Side-chain replacements in a minibinder against angiotensin-converting enzyme 2

A tyrosine on the target's first helix is the landmark of this site, with aromatic and aliphatic side chains of the binder gathered around its ring. The target is a sequence from Magnoliopsida annotated as angiotensin-converting enzyme 2, possibly a single domain, and the binder is a 63-residue minibinder with four helices. All structures and effects described here are computed from predictions of the binding interface, not measured.

Target sequence: MAADSSASYIRMVQHLIEKCLLFHMTLEECEEALSKHANIKPVITSTVWKELEKENKSFFEAYSQEREERRSKEEIRQMFSHSTLQDSPHA

Starting binder sequence: PPSLEGLAPEFQEDIREFAEFAESFEDSEEILSREGIRNIVKYLEETGQLRMAKAFRRIFLGE

In silico complex, binder last:
């Protein structure tokens, strides 16, 4: 009844947060994006995020570094083509 | 409502998929009720995610 939906819910939340980590989002950015677009309570996001990062630190860093290098090259190329960079923190 | 622009396209797609999944629940608050949180904890324990299960117990169940 609710147990199957609960399992699906947390699996998908974990998946979203893993993507946030792979994309080098801050916890705050992740909480804001998931709250506004997926209706996920920020406290759920922070709980999952902190445990995923803590429990899988070395594995997560190795995995995300490999994929981040590919994605970071593409994203930095886009950013650098216009010089709109992190000198201006966003709200 | 804030837009998804500025987020990586794969992330936007994942968020949209979750939003559709979550909208299919008739009582999404039931998943996050005390019983729903217990079901989440049970799933986490069954899948070997013991630290995350403990965190959910502490934060959401007061254990």

That tyrosine is target Y9, met by binder F18, F21, I31 and L32. To one side, the binder's first helix runs past target M12, L16, K19 and H37. To the other, its third and fourth helices cover target I10 and the stretch from V43 to L52. Each mutant is made from and compared with the template, the best design so far, which at first is the starting binder.

Y43Q, in the binder's third helix, is expected to reduce affinity sharply. The tyrosine lies against target A7, I10 and R11, whereas the glutamine mutant cannot be placed on the target with confidence. A flexible polar side chain probably cannot cover this surface as the ring does. The template keeps Y43.

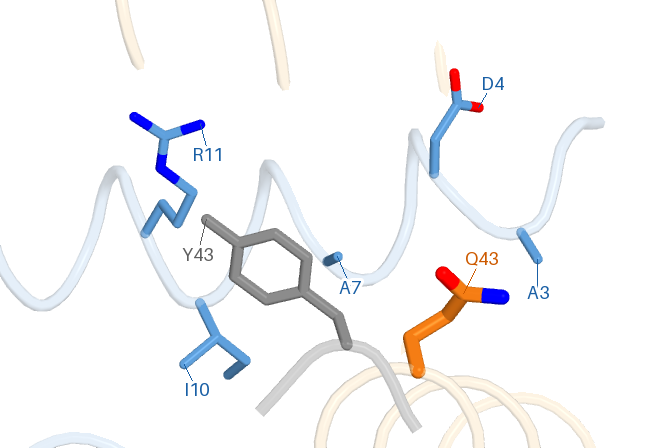
Binder replacement Y43Q near target A7, I10 and R11, with the old side chain in gray, the new one in orange and target residues in blue. In every panel, a dashed line is a polar contact in that particular model; only those that persist from model to model count as bonds in the text.

A8Y, in the loop before the binder's first helix, leaves predicted affinity about the same. Alanine already touches target F23, and the much larger tyrosine finds no further partner. The replacement is not kept.

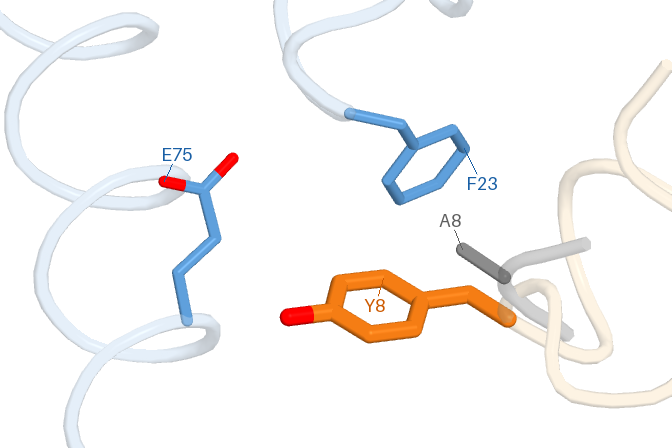
Binder replacement A8Y with target F23 and E75.

Phenylalanine at the same binder position, A8F, is also expected to make little difference to affinity. It too rests on target F23 alone, which suggests that a small side chain already supplies what this contact offers. The template is unchanged.

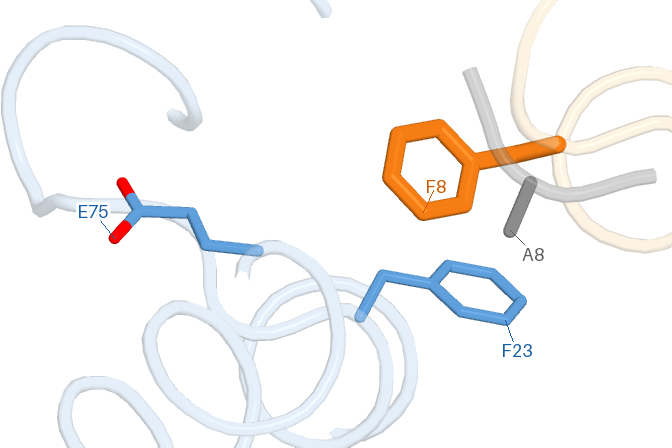
Binder replacement A8F with target F23 and E75.

A19R, in the binder's first helix, is expected to enhance affinity. Alanine only grazes target H37, while arginine lies along that residue and hydrogen-bonds to its backbone. The long side chain with a donor at its tip plausibly accounts for the gain. Elsewhere, binder F21 picks up target S5 and binder F11 loses target M25. R19 enters the template.

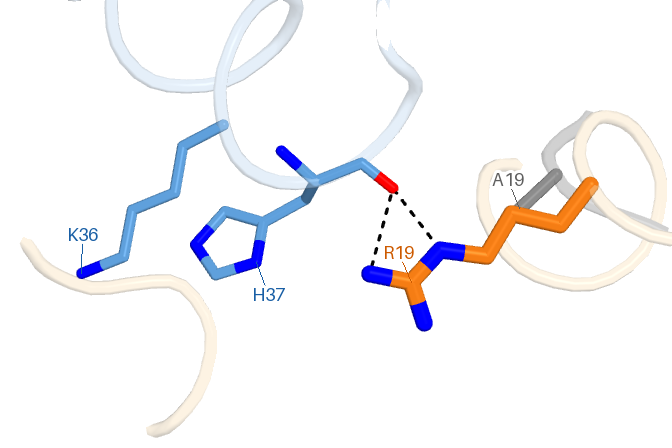
Binder replacement A19R beside target K36 and H37.

Together, I40L in the binder's third helix and F56L in its fourth are expected to reduce affinity greatly. In the template, binder I40 meets target S6 and I10, and binder F56 meets target I10, T47 and V48. The mutant has no reliable bound arrangement. Both replacements remain hydrophobic, so shape around target I10 may matter, but neither can be blamed alone. Both are dropped.

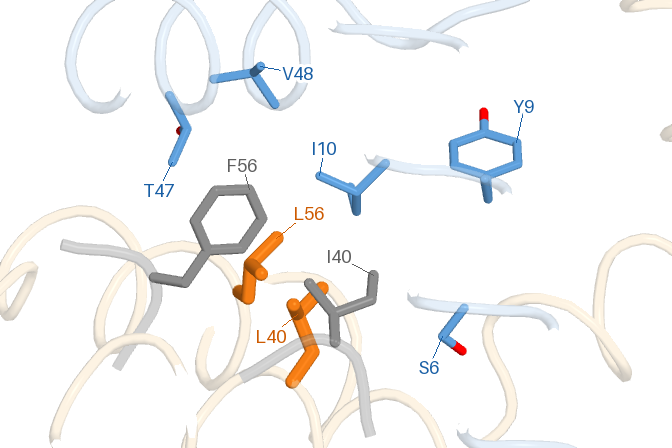
Binder replacements I40L and F56L among target S6, Y9, I10, T47 and V48.

With F56W in the binder, expected affinity hardly moves. Tryptophan keeps target I10 and V48 and trades T47 for I44, while binder L32 loses target K41 and binder N39 loses target A3. This hydrophobic patch seems to accept a larger ring without rewarding it, and F56 stays.

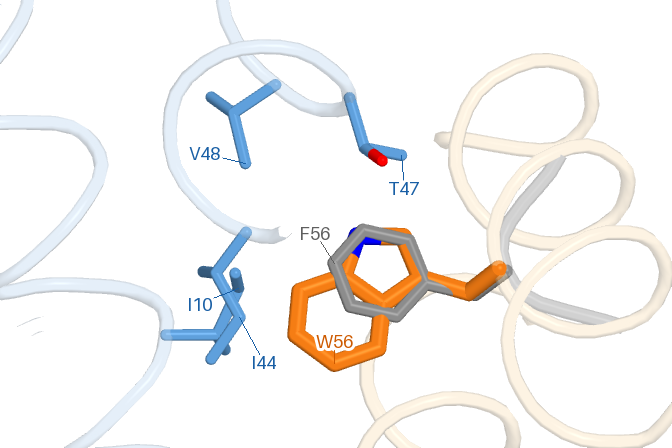
Binder replacement F56W among target I10, I44, T47 and V48.

M52D, in the binder's fourth helix, brings a large predicted reduction in affinity. Methionine fits against target V48, E51 and L52, and with aspartate the binder's placement becomes uncertain. A short carboxylate would cover the nonpolar residues poorly and sit near the like charge of target E51, which is a likely explanation. The template retains M52.

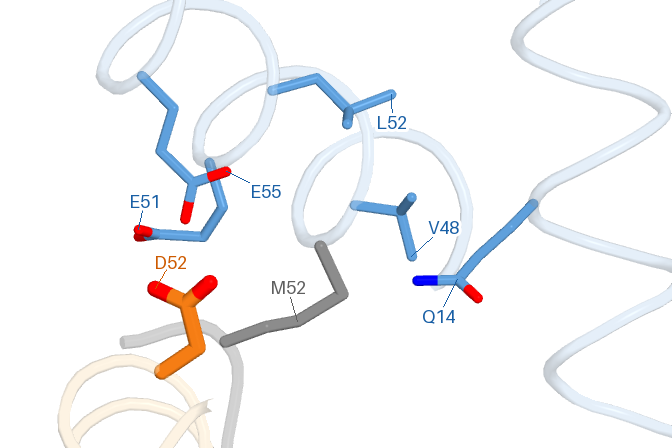
Binder replacement M52D, laid onto the template's pose, near target V48, E51 and L52.

E10D, early in the binder's first helix, is expected to leave affinity essentially unchanged. Either acid forms a salt bridge with target K19. A backbone hydrogen bond appears between binder G36 and target S6 without evident benefit, and the mutant is set aside.

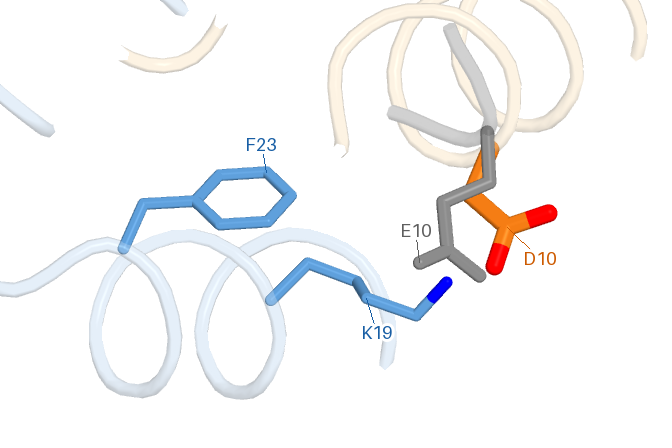
Binder replacement E10D near target K19 and F23.

The pair L7Y and A8P, in the binder's opening loop, is expected to enhance affinity. Leucine has no consistent partner, but tyrosine reaches target M25 and A33, and proline keeps alanine's contact with target F23. Binder P1 gains target K36, binder I31 gains target S5, binder F11 exchanges target L16 for L34, and binder Y43 loses target R11. The ring may cover more nonpolar surface while proline stiffens the loop, though their shares cannot be separated. Both join the template.

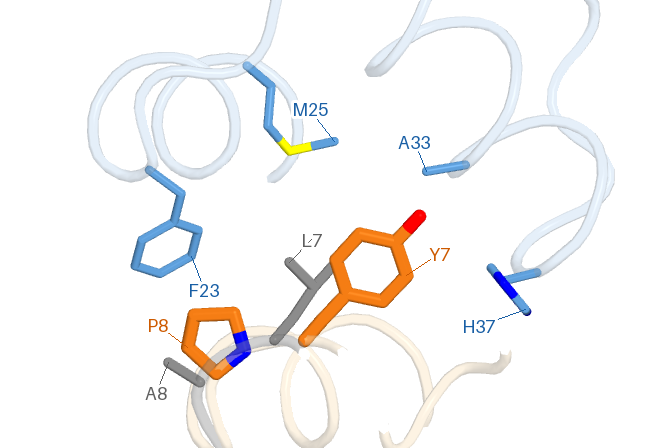
Binder replacements L7Y and A8P with target F23, M25, A33 and H37.

Combining N39V and I40S in the binder's third helix is expected to reduce affinity steeply. Valine touches target S6 where asparagine touches A3. Serine still contacts target I10 and hydrogen-bonds to the backbone of target S6, and binder Y43 regains target R11. These contacts may be poor compensation for isoleucine's nonpolar bulk, although the valine could also contribute. Neither is carried forward.

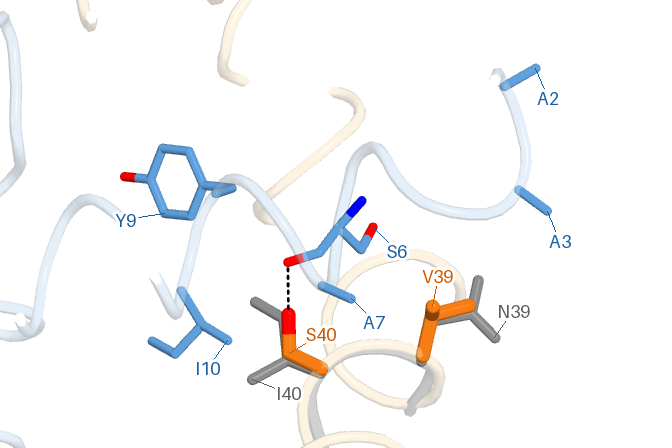
Binder replacements N39V and I40S near target A3, S6 and I10.

L4G, in the binder's opening loop, is expected to reduce affinity. Leucine leans on target H37, and glycine makes no lasting contact. Binder P1 also loses target E32 and K36, and binder P2 loses its backbone hydrogen bond to target H37. The leucine appears to hold the whole end of the chain in place, and it stays.

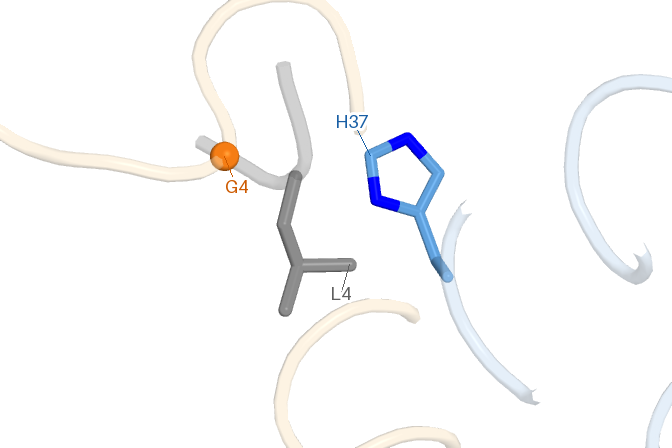
Binder replacement L4G beside target H37.

For F25V, in the loop after the binder's first helix, the prediction is enhanced affinity. Phenylalanine rests on target S5, which valine scarcely reaches, so the local contacts do not explain the result. Farther away, binder R51 gains a salt bridge with target E51 and binder Y7 loses target M25, perhaps because the binder settles a little differently. V25 becomes part of the template.

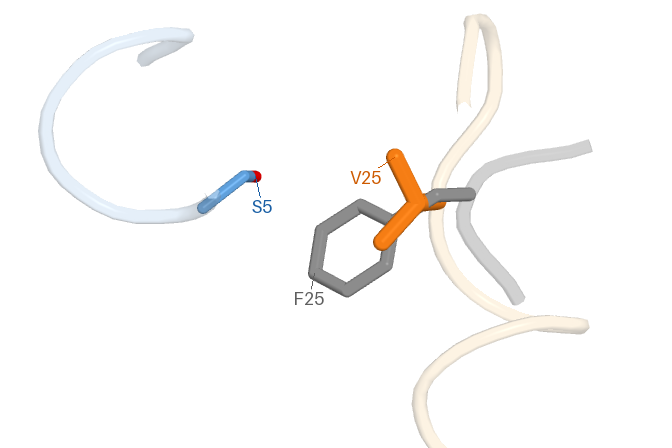
Binder replacement F25V beside target S5.

P1Y at the binder's N terminus, made with Y43V in its third helix, is expected to reduce affinity by a wide margin. Proline contacts target E32 and K36, with a backbone hydrogen bond to the latter, whereas the new tyrosine lies on target H37. At binder position 43, valine keeps target A7 but loses I10. New contacts from binder P2 to target H37 and binder L44 to target I10 do not compensate. The result fits the need for a ring suggested by Y43Q, but either replacement could be costly, and both are discarded.

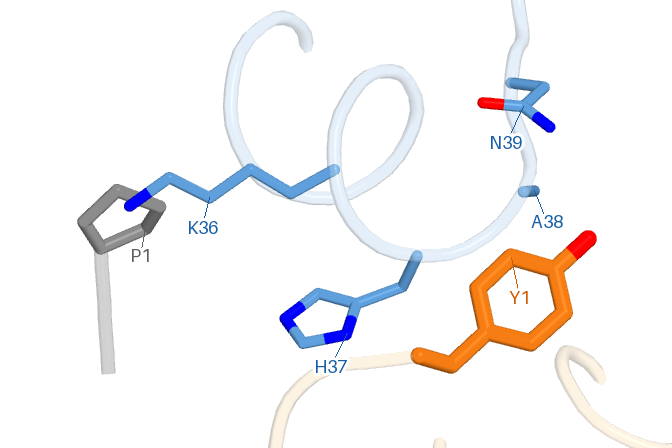
Binder replacement P1Y, with the old binder laid onto the new pose, near target K36, H37, A38 and N39.

F18W, in the binder's first helix, is expected to reduce affinity severely. Both rings contact target Y9, M12, V13, L16, A38 and I40, and tryptophan even adds a hydrogen bond to the backbone of target A38. Along the helix, however, binder F11, D14 and I15 lose their packing against target K19, H15 and L16, respectively. The larger ring may wedge its neighbors away from the target. F18 is retained.

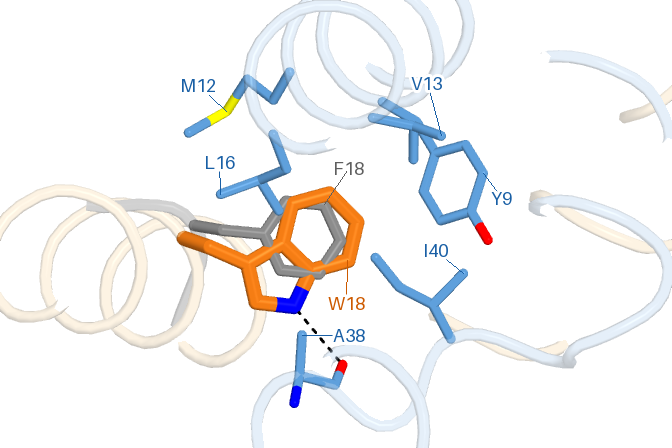
Binder replacement F18W among target Y9, M12, V13, L16, A38 and I40.

When E10I and F21H are made at opposite ends of the binder's first helix, predicted affinity is greatly reduced. Isoleucine gives up the salt bridge with target K19, and histidine keeps only M12 from phenylalanine's spread over target S5, S8, Y9 and M12. Binder P1 also leaves target E32 and K36, although binder Y7 and R19 gain packing on target H37 and binder G36 bonds to target S6. A smaller, more polar ring beside target Y9 is a plausible cause, but it is not tested alone. The template stands.

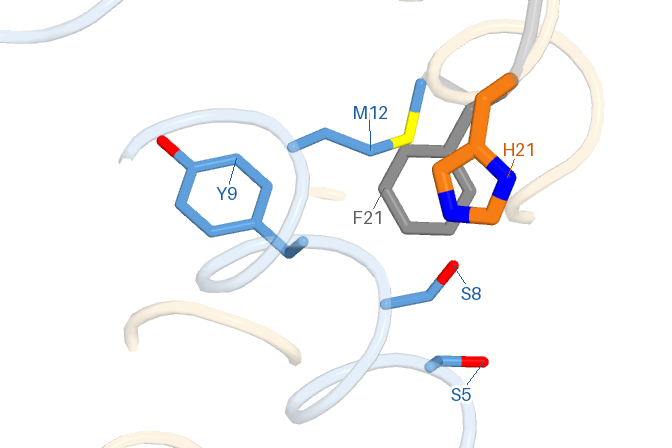
Binder replacement F21H with target S5, S8, Y9 and M12.

N39Y, in the binder's third helix, has no appreciable effect on expected affinity. Asparagine brushes target A3 and S6, while tyrosine lies over target A2 and A3. Contacts so near the end of the target chain may be worth little, and N39 remains.

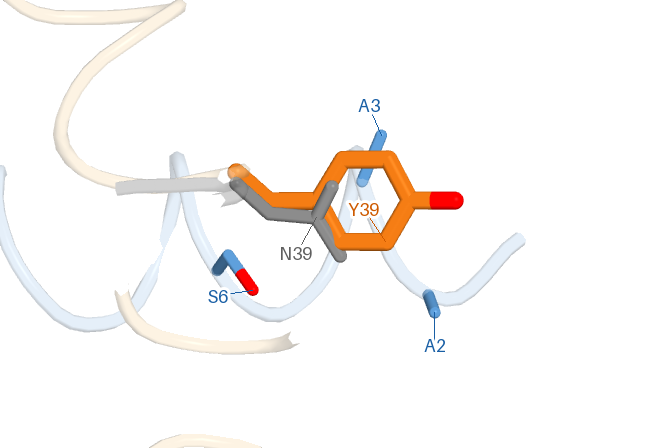
Binder replacement N39Y near target A2, A3 and S6.

The mutant carrying F18Y in the binder's first helix and F60E in its fourth is expected to bind with reduced affinity. Tyrosine keeps the partners of binder F18 except target V13, and glutamate abandons the hold of binder F60 on target V43, I44 and T47. Binder Y7, I40 and F56 gain target M25, Y9 and I44, respectively. Each replacement brings a polar group to a largely nonpolar surface, so either may be responsible. Neither is kept.

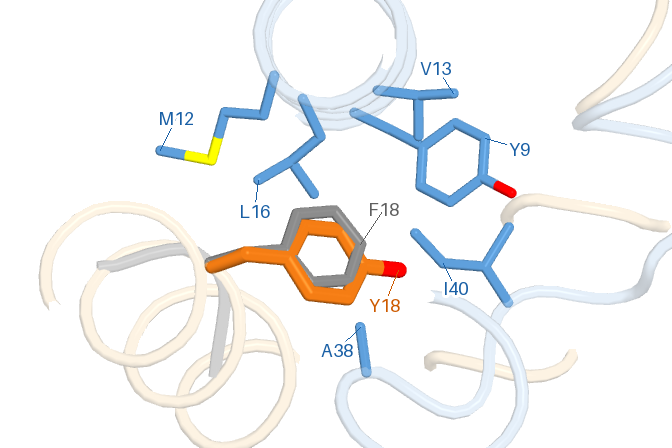
Binder replacement F18Y among target Y9, M12, V13, L16, A38 and I40.

F11Y in the binder's first helix, paired with M52L in its fourth, is expected to reduce affinity strongly. Tyrosine holds target K19, C20 and F23 but loses L34, and leucine holds target V48 and E51 but exchanges target L52 for T47. Binder R58 comes near the like charge of target K54, and binder P1 loses target E32 and K36. The added hydroxyl or the branched side chain may fit poorly, conservative as both seem. The template keeps F11 and M52.

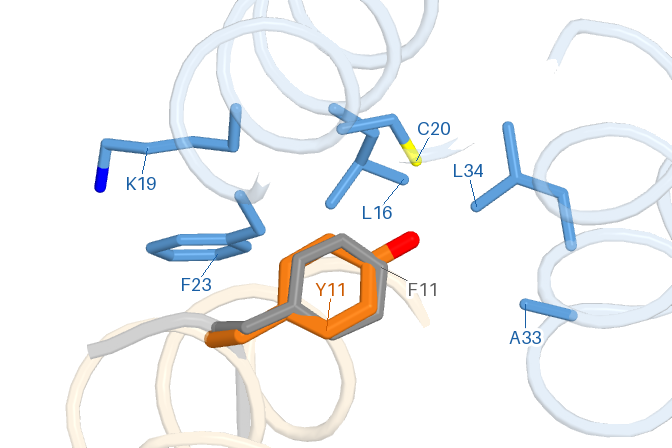
Binder replacement F11Y among target K19, C20, F23 and L34.

The charge reversal E10K in the binder's first helix is expected to leave affinity about level. The salt bridge with target K19 disappears, and lysine makes only glancing contact there. That bridge seems dispensable, perhaps because binder D14 also pairs with target K19. This points toward F21H as the costlier partner of E10I, without proving it. The replacement is not adopted.

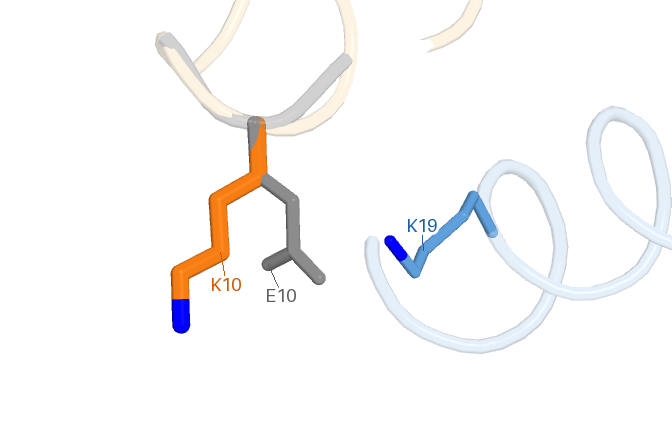
Binder replacement E10K beside target K19.

The best design overall is the template carrying L7Y, A8P, A19R and F25V. Its interface is predicted with confidence, and together these replacements are expected to enhance affinity greatly over the starting binder.

Final binder sequence: PPSLEGYPPEFQEDIREFREFAESVEDSEEILSREGIRNIVKYLEETGQLRMAKAFRRIFLGE

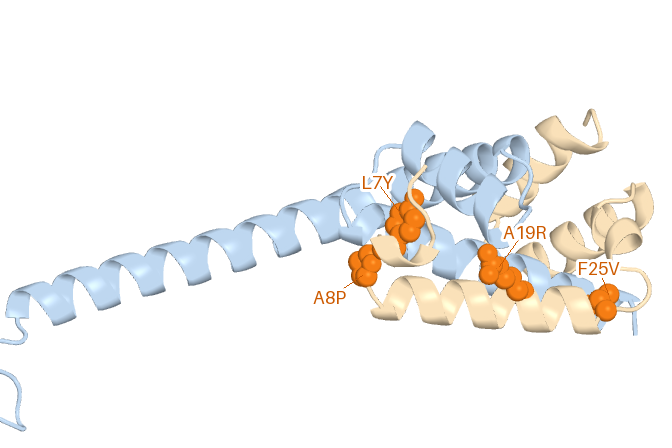
The whole final complex, with the target in pale blue, the binder in pale orange and the side chains from L7Y, A8P, A19R and F25V as orange spheres.

For this target, the predictions favor closely fitted nonpolar side chains on both sides of target Y9. On one side, binder F18 fills the pocket around target M12, V13 and L16, flanked by binder F11 and F21. On the other, binder I40, Y43 and F56 surround target I10, while binder M52 and F60 cover the helix bearing target I44 and V48. Single replacements support phenylalanine at binder position 18, tyrosine at 43 and methionine at 52, and allow phenylalanine or tryptophan at 56. The case for binder F11, F21, I40 and F60 rests on paired replacements and is less certain.

At the rim, the predictions favor binder L4 and R19 against target H37, the binder pair Y7 and P8 near target A33 and F23, and valine over phenylalanine at binder position 25. They are largely indifferent to a ring at binder position 8 or 39 and to the sign of the charge at 10. They argue against enlarging the ring at binder position 18, removing the side chain at 4, and putting small polar or charged residues on the target's nonpolar patches, even where a new hydrogen bond comes with the change.